# Editing a minibinder against the acetyltransferase YpeA

The target is the acetyltransferase YpeA, or possibly one domain of it, and the binder is a 64-residue minibinder.

Target sequence: MDDLRIRAAGPADLDAVLAFWKVAAEGVSISDDRDGVAGLVARDPGALLLAESAGGGLAGTVIAGFDGWRCHLYRLAVHPELRRRGVGTALLAAAEERFVRLGGRRADAMVLDRNTAAHPAWRAAGYAPERQWSRWVRPLAP

Starting binder: EDEVEVKLDEKNILYVYYNGKLVGKRKVDMPLTGVIPLEKFLFLIFYNPETQEFRVVIIPLEEQ

The site on the target combines an exposed strand, Asp2 to Arg7, with a helical face that includes Thr89, Ala90, Ala93, Ala94, Glu97 and Arg101. Loop residues Arg84 to Gly86 lead into that helix, and Ala124 lies on another. The binder's sixth strand pairs with the target strand, while its fifth lies against the helical face.

All structures and binding effects here are computed rather than measured, so they may be mistaken. Every edit is to the binder, and each design is made from and compared with the running best, initially the starting binder.

## F41R/V57I

Binder Phe41 rests against target Arg85, and Val57 against target Met1. What happens when they become arginine and isoleucine?

Prediction: Predicted affinity increases, and both edits enter the running best. Arg41 keeps the Arg85 contact and adds a hydrogen bond to the target's Arg84 backbone, while Ile57 still meets Met1. A long hydrogen-bond donor plausibly suits this loop, though the edits are not tested separately.

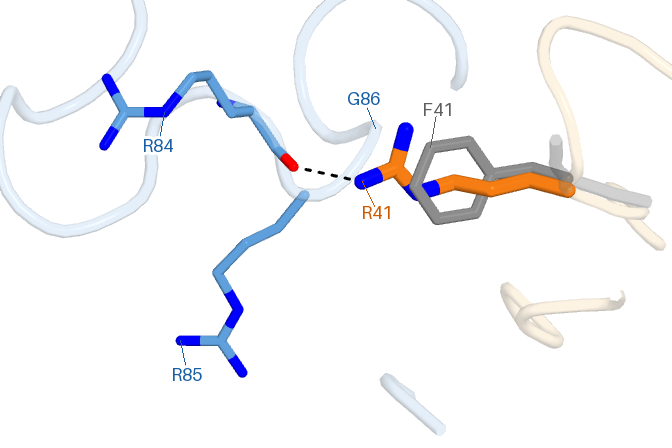
F41R beside target Arg84, Arg85 and Gly86, with the old side chain gray, the new one orange and target residues blue. The close-ups each come from a single predicted structure, whose polar contacts are dashed; only those that persist from model to model count as bonds in the text.

## E1Q/I45M/P49E

Binder Ile45 touches target Ala93, while Glu1 and Pro49, both in loops, have no lasting target contact. How do glutamine at 1, methionine at 45 and glutamate at 49 fare?

Prediction: The modelled interface improves, and all three edits are carried forward. Met45 covers target Ala93 and Ala94, Glu49 forms a salt bridge with target Arg101, and Gln1 stays out of contact. Wider nonpolar coverage and the charge pair could each contribute.

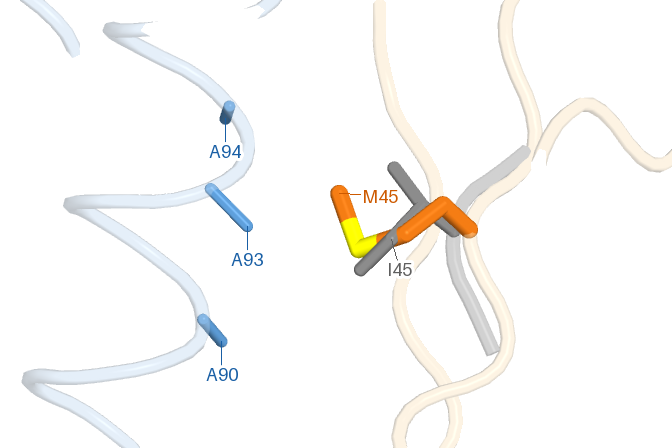
I45M with target Ala90, Ala93 and Ala94.

## K25I/F54M

Binder Lys25 makes no regular target contact. Phe54, on the sixth strand, hydrogen-bonds backbone to backbone with target Ile6 and lies against Ile6, Ala94 and Glu97. What do isoleucine at 25 and methionine at 54 do?

Prediction: Predicted affinity is about unchanged, so the running best stands. Met54 keeps the backbone bond and trades target Glu97 for Leu49, while Ile25 remains off the interface. Binder Glu49 and Glu53 lose their salt bridges, but Asp29 gains one with target Arg5. The ring at 54 appears replaceable here.

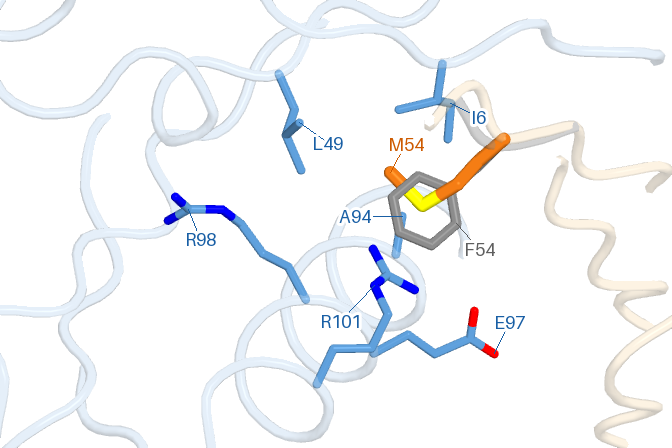
F54M among target Ile6, Leu49, Ala94 and Glu97.

## E39D/R41L/F54L

Binder Glu39 touches target Ala124, Arg41 holds the Arg84 to Gly86 loop, and Phe54 meets Ile6, Ala94 and Glu97. What follows from aspartate at 39 and leucines at 41 and 54?

Prediction: The design comes out far behind in the prediction and is dropped. Asp39 and Leu41 only graze their partners, the Arg84 hydrogen bond disappears, and Leu54 misses Glu97. Binder Met45 and Tyr47 also lose their helix contacts. Shortening several side chains at once probably loosens the whole face.

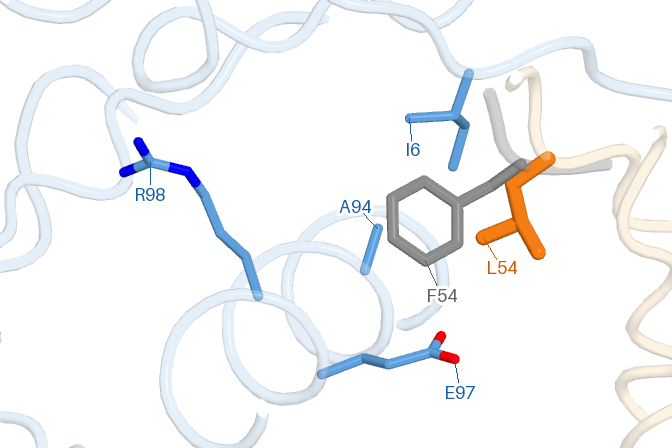
F54L with target Ile6, Ala94, Glu97 and Arg98.

## R26D/F43W/R55Y

Binder Arg26 and Arg55 each form a salt bridge with target Asp3, and Phe43 lies over target Gly86, Thr89 and Ala90. How does the design respond to aspartate at 26, tryptophan at 43 and tyrosine at 55?

Prediction: It is predicted to bind far worse and is discarded. No reliable bound arrangement emerges, so new contacts cannot be read. Replacing both positive partners of Asp3, one with a negative charge, is a plausible cause, as is crowding by tryptophan.

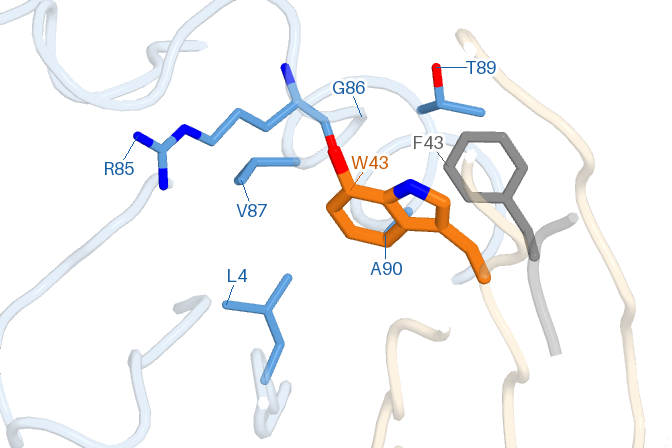
F43W near target Gly86, Thr89 and Ala90.

## E39G/E53D/V56F

Binder Glu39 touches target Ala124, and Glu53 pairs with target Arg5 and brushes Arg7. Val56 bonds to the target's Leu4 backbone and contacts Ala90. What comes of glycine at 39, aspartate at 53 and phenylalanine at 56?

Prediction: These edits are expected to reduce affinity and are not kept. Gly39 loses Ala124, and Asp53 keeps only the salt bridge. Phe56 adds contact with target Ile6, but binder Phe43 loses Thr89 and Ala90, and Met45 loses Ala94. The larger ring may push its neighbours off the helix.

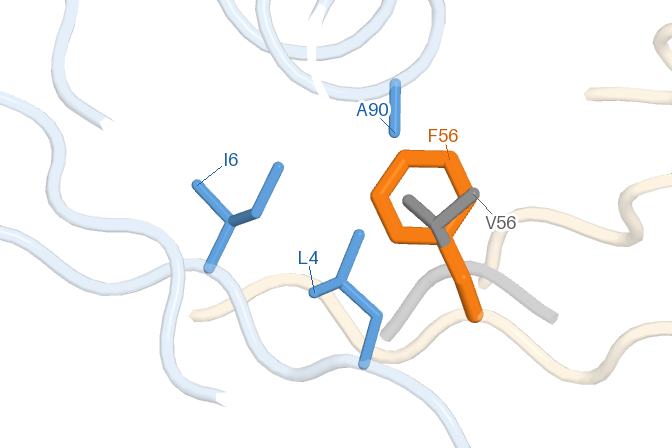
V56F with target Leu4, Ile6 and Ala90.

## R41W/E53M/F54V

Binder Arg41 hydrogen-bonds to the target loop, Glu53 pairs with target Arg5, and Phe54 contacts target Ile6, Ala94 and Glu97. What if they become tryptophan, methionine and valine, respectively?

Prediction: The design comes out roughly level in the prediction, leaving the running best in place. Trp41 spreads over Arg84 to Gly86, Met53 lies along Arg5 and Arg7, and Val54 keeps the backbone bond and touches Ile6 and Ala94. Binder Glu49 loses its salt bridge, while Asp29 gains one with Arg5. Added packing may offset the lost polar contacts.

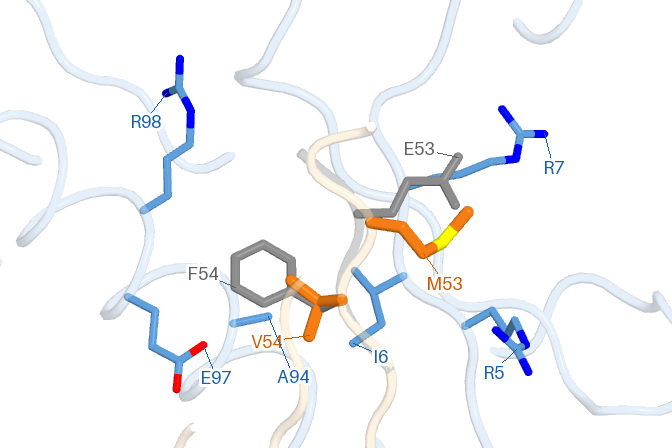
F54V and E53M with target Arg5, Ile6, Arg7, Ala94 and Glu97.

## Y47F/I57G

Binder Tyr47 leans on target Arg101, and Ile57 on target Met1. What is the effect of removing the hydroxyl at 47 and the side chain at 57?

Prediction: Predicted affinity decreases, and neither edit is retained. Phe47 still meets Arg101, but Gly57 gives up Met1 and only skims target Asp2 and Asp3. Binder Arg55 also loses its salt bridge. Glycine tends to destabilize strands, making it the likelier cause, although the hydroxyl may matter too.

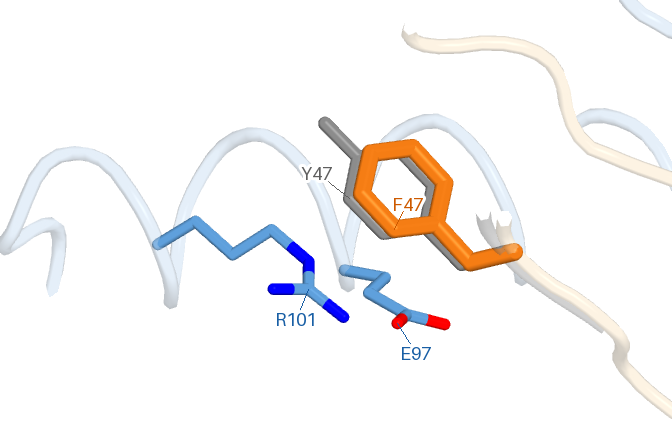
Y47F beside target Glu97 and Arg101.

## Y47L/E49S

Binder Tyr47 and Glu49 both engage target Arg101, through packing and a salt bridge respectively. How do leucine at 47 and serine at 49 compare?

Prediction: The modelled interface deteriorates sharply, so the running best is unchanged. Leu47 scarcely reaches target Glu97, Ser49 has no stable contact, and binder Phe43 and Met45 each lose some helix packing. Earlier designs lose the Glu49 salt bridge without a net penalty, which suggests that the cost lies in losing the ring, or both holds on Arg101 together.

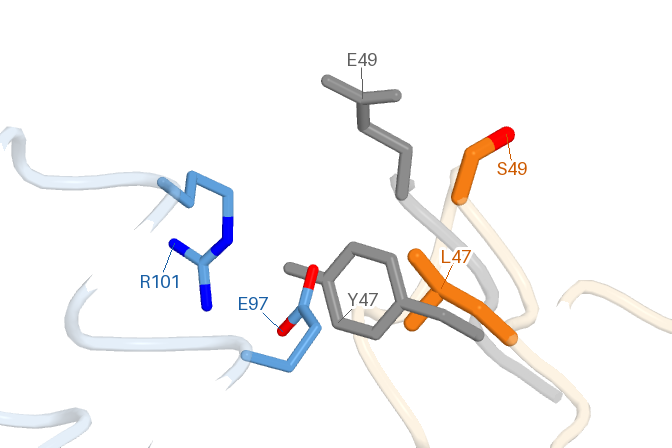
Y47L and E49S with target Glu97 and Arg101.

## T33I/F43Y

Binder Thr33, on the fourth strand, only grazes target Arg101, while Phe43 covers target Gly86, Thr89 and Ala90. What do isoleucine at 33 and tyrosine at 43 bring?

Prediction: The pair is expected to enhance affinity, and both edits join the running best. Ile33 settles against target Glu97, and Tyr43 keeps the contacts phenylalanine makes. Isoleucine suits a strand and can cover the nonpolar stem of a glutamate, which may explain the gain.

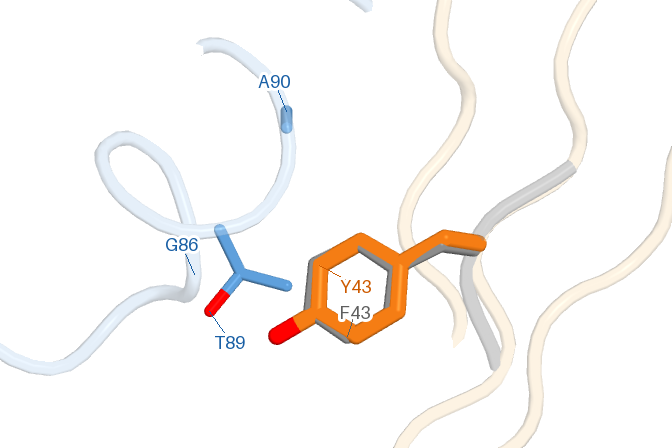
F43Y over target Gly86, Thr89 and Ala90.

## R41Y/Y43S

Binder Arg41 bonds to the target's Arg84 backbone and touches Arg85 and Gly86, while Tyr43 covers the start of the helix. What happens with tyrosine at 41 and serine at 43?

Prediction: Predicted affinity decreases steeply, and the edits are set aside. Both new residues hydrogen-bond to target Arg85, but position 43 loses its helix packing. Contacts shift elsewhere, with binder Ile33 leaving Glu97 and Glu39 leaving Ala124. Since an earlier design tolerates tryptophan at 41, the loss of bulk at 43 is the stronger suspect.

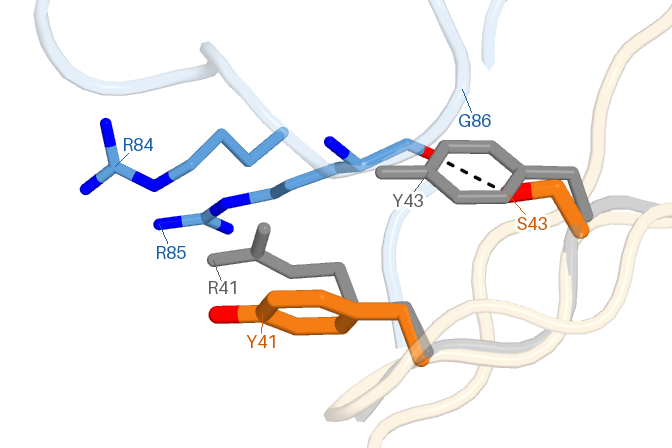
R41Y and Y43S near target Arg84, Arg85 and Gly86, with the old binder laid onto the new pose.

## I33R/Y43L/E53K

Binder Ile33 touches target Glu97, Tyr43 lies over target Gly86, Thr89 and Ala90, and Glu53 pairs with target Arg5. How do arginine at 33, leucine at 43 and lysine at 53 perform?

Prediction: This design is predicted to bind worse and is not carried forward. Arg33 forms a salt bridge with Glu97, and Leu43 keeps the same helix partners. Lys53 touches target Arg7 but loses the Arg5 pairing, and binder Arg26 parts from Asp3. A positive charge beside those arginines may outweigh the new salt bridge.

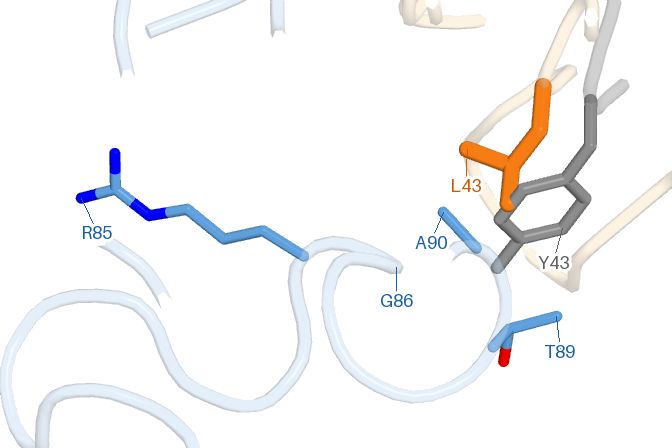
Y43L with target Arg85, Gly86, Thr89 and Ala90.

## F54L/V56W/I59Q

On the binder's sixth strand, Phe54 and Val56 bond to the backbone of target Ile6 and Leu4 and face the helix, while Ile59 touches target Met1. What results from leucine at 54, tryptophan at 56 and glutamine at 59?

Prediction: The design falls far behind in the prediction, with no dependable docked structure, and is dropped. Tryptophan may be too large for the space between target strand and helix, in keeping with the earlier Phe56 design. However, Leu54 also appears in an earlier design with much lower predicted affinity, so the cause is uncertain.

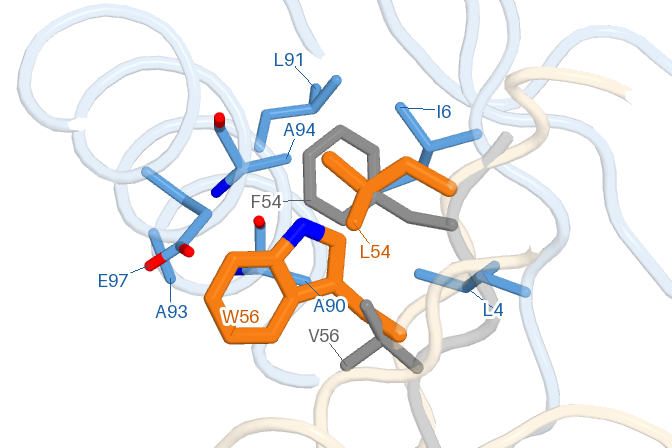
F54L and V56W near target Leu4, Ile6, Ala90 and Ala94, with the variant laid onto the earlier design's pose.

## V6T/N48S

Binder Val6, on the first strand, and Asn48, on the fifth, make no sustained target contact. What do threonine at 6 and serine at 48 change?

Prediction: Predicted affinity holds about steady, and the running best stays. Neither new residue engages the target, which probably explains the lack of effect.

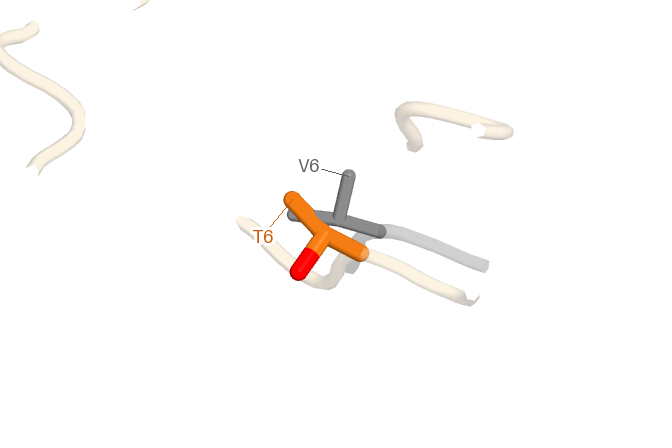
V6T, with no target residue close enough to be drawn.

## M45G/F54Y

Binder Met45 covers target Ala93 and Ala94, and Phe54 sits against target Ile6, Ala94 and Glu97. How does the design fare with glycine at 45 and tyrosine at 54?

Prediction: The modelled interface deteriorates, and the edits are left behind. Tyr54 preserves the contacts of phenylalanine, whereas Gly45 loses both alanines. Target Arg5 also swaps binder Glu53 for Asp29. Uncovering the alanine patch and putting glycine in a strand are the likely costs.

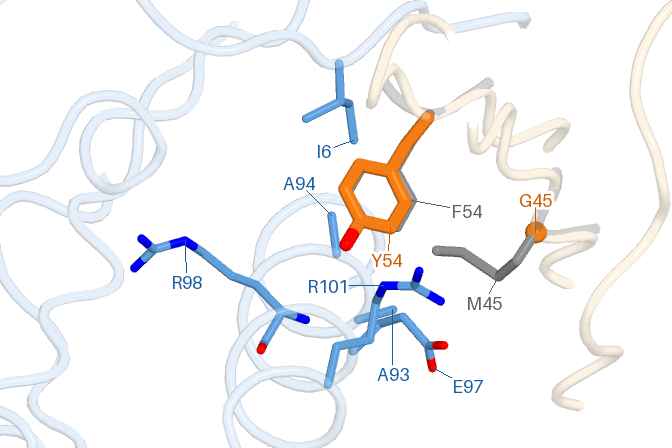
F54Y and M45G with target Ile6, Ala93, Ala94 and Glu97.

## R26M/Y43F

Binder Arg26 forms a salt bridge with target Asp3, and Tyr43 covers target Gly86, Thr89 and Ala90. What follows from methionine at 26 and a return to phenylalanine at 43?

Prediction: The design is predicted to bind about as well, and the running best is retained. Met26 barely reaches target Met1, while Phe43 keeps the helix contacts. The Arg26 salt bridge and Tyr43 hydroxyl both seem dispensable here, hinting that Ile33 accounts for the earlier T33I/F43Y gain.

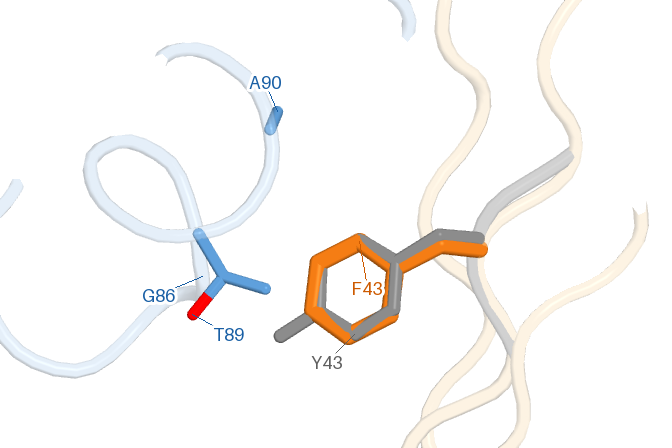
Y43F over target Gly86, Thr89 and Ala90.

## The overall best design

The best design carries E1Q/T33I/F41R/F43Y/I45M/P49E/V57I. It is predicted to bind far better than the starting binder, with a confidently modelled interface.

Final binder: QDEVEVKLDEKNILYVYYNGKLVGKRKVDMPLIGVIPLEKRLYLMFYNEETQEFRVIIIPLEEQ

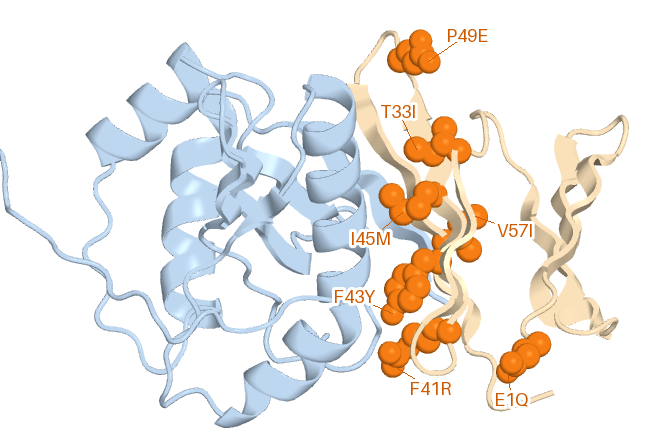
The whole final complex, with the target pale blue, the binder pale orange and side chains that differ from the start as orange spheres.

## What this target wants from a binder

The predictions favor a binder strand whose positions 54, 56 and 58 pair with the backbone of target Ile6, Leu4 and Asp2. Position 56 does best as compact valine, with isoleucines at 57 and 59 against target Met1. Phenylalanine suits 54, although methionine and valine appear in designs of similar predicted affinity.

Against the target helix, the predictions favor tyrosine or phenylalanine at 43, methionine at 45 and isoleucine at 33, with binder Tyr47 and Glu49 at target Arg101. The target loop suits arginine at 41, or possibly tryptophan, and binder Glu39 reaches target Ala124. Charge is best kept complementary, with a binder arginine near target Asp3 and glutamate, or neutral methionine, at 53 near target Arg5.

The predictions disfavor bulky rings at 56, glycine at 45 or 57, serine or tryptophan at 43, leucine at 54, abandoning target Arg101, and like charges facing the target strand. These warnings all come from combined edits, so the part played by any single residue remains an inference.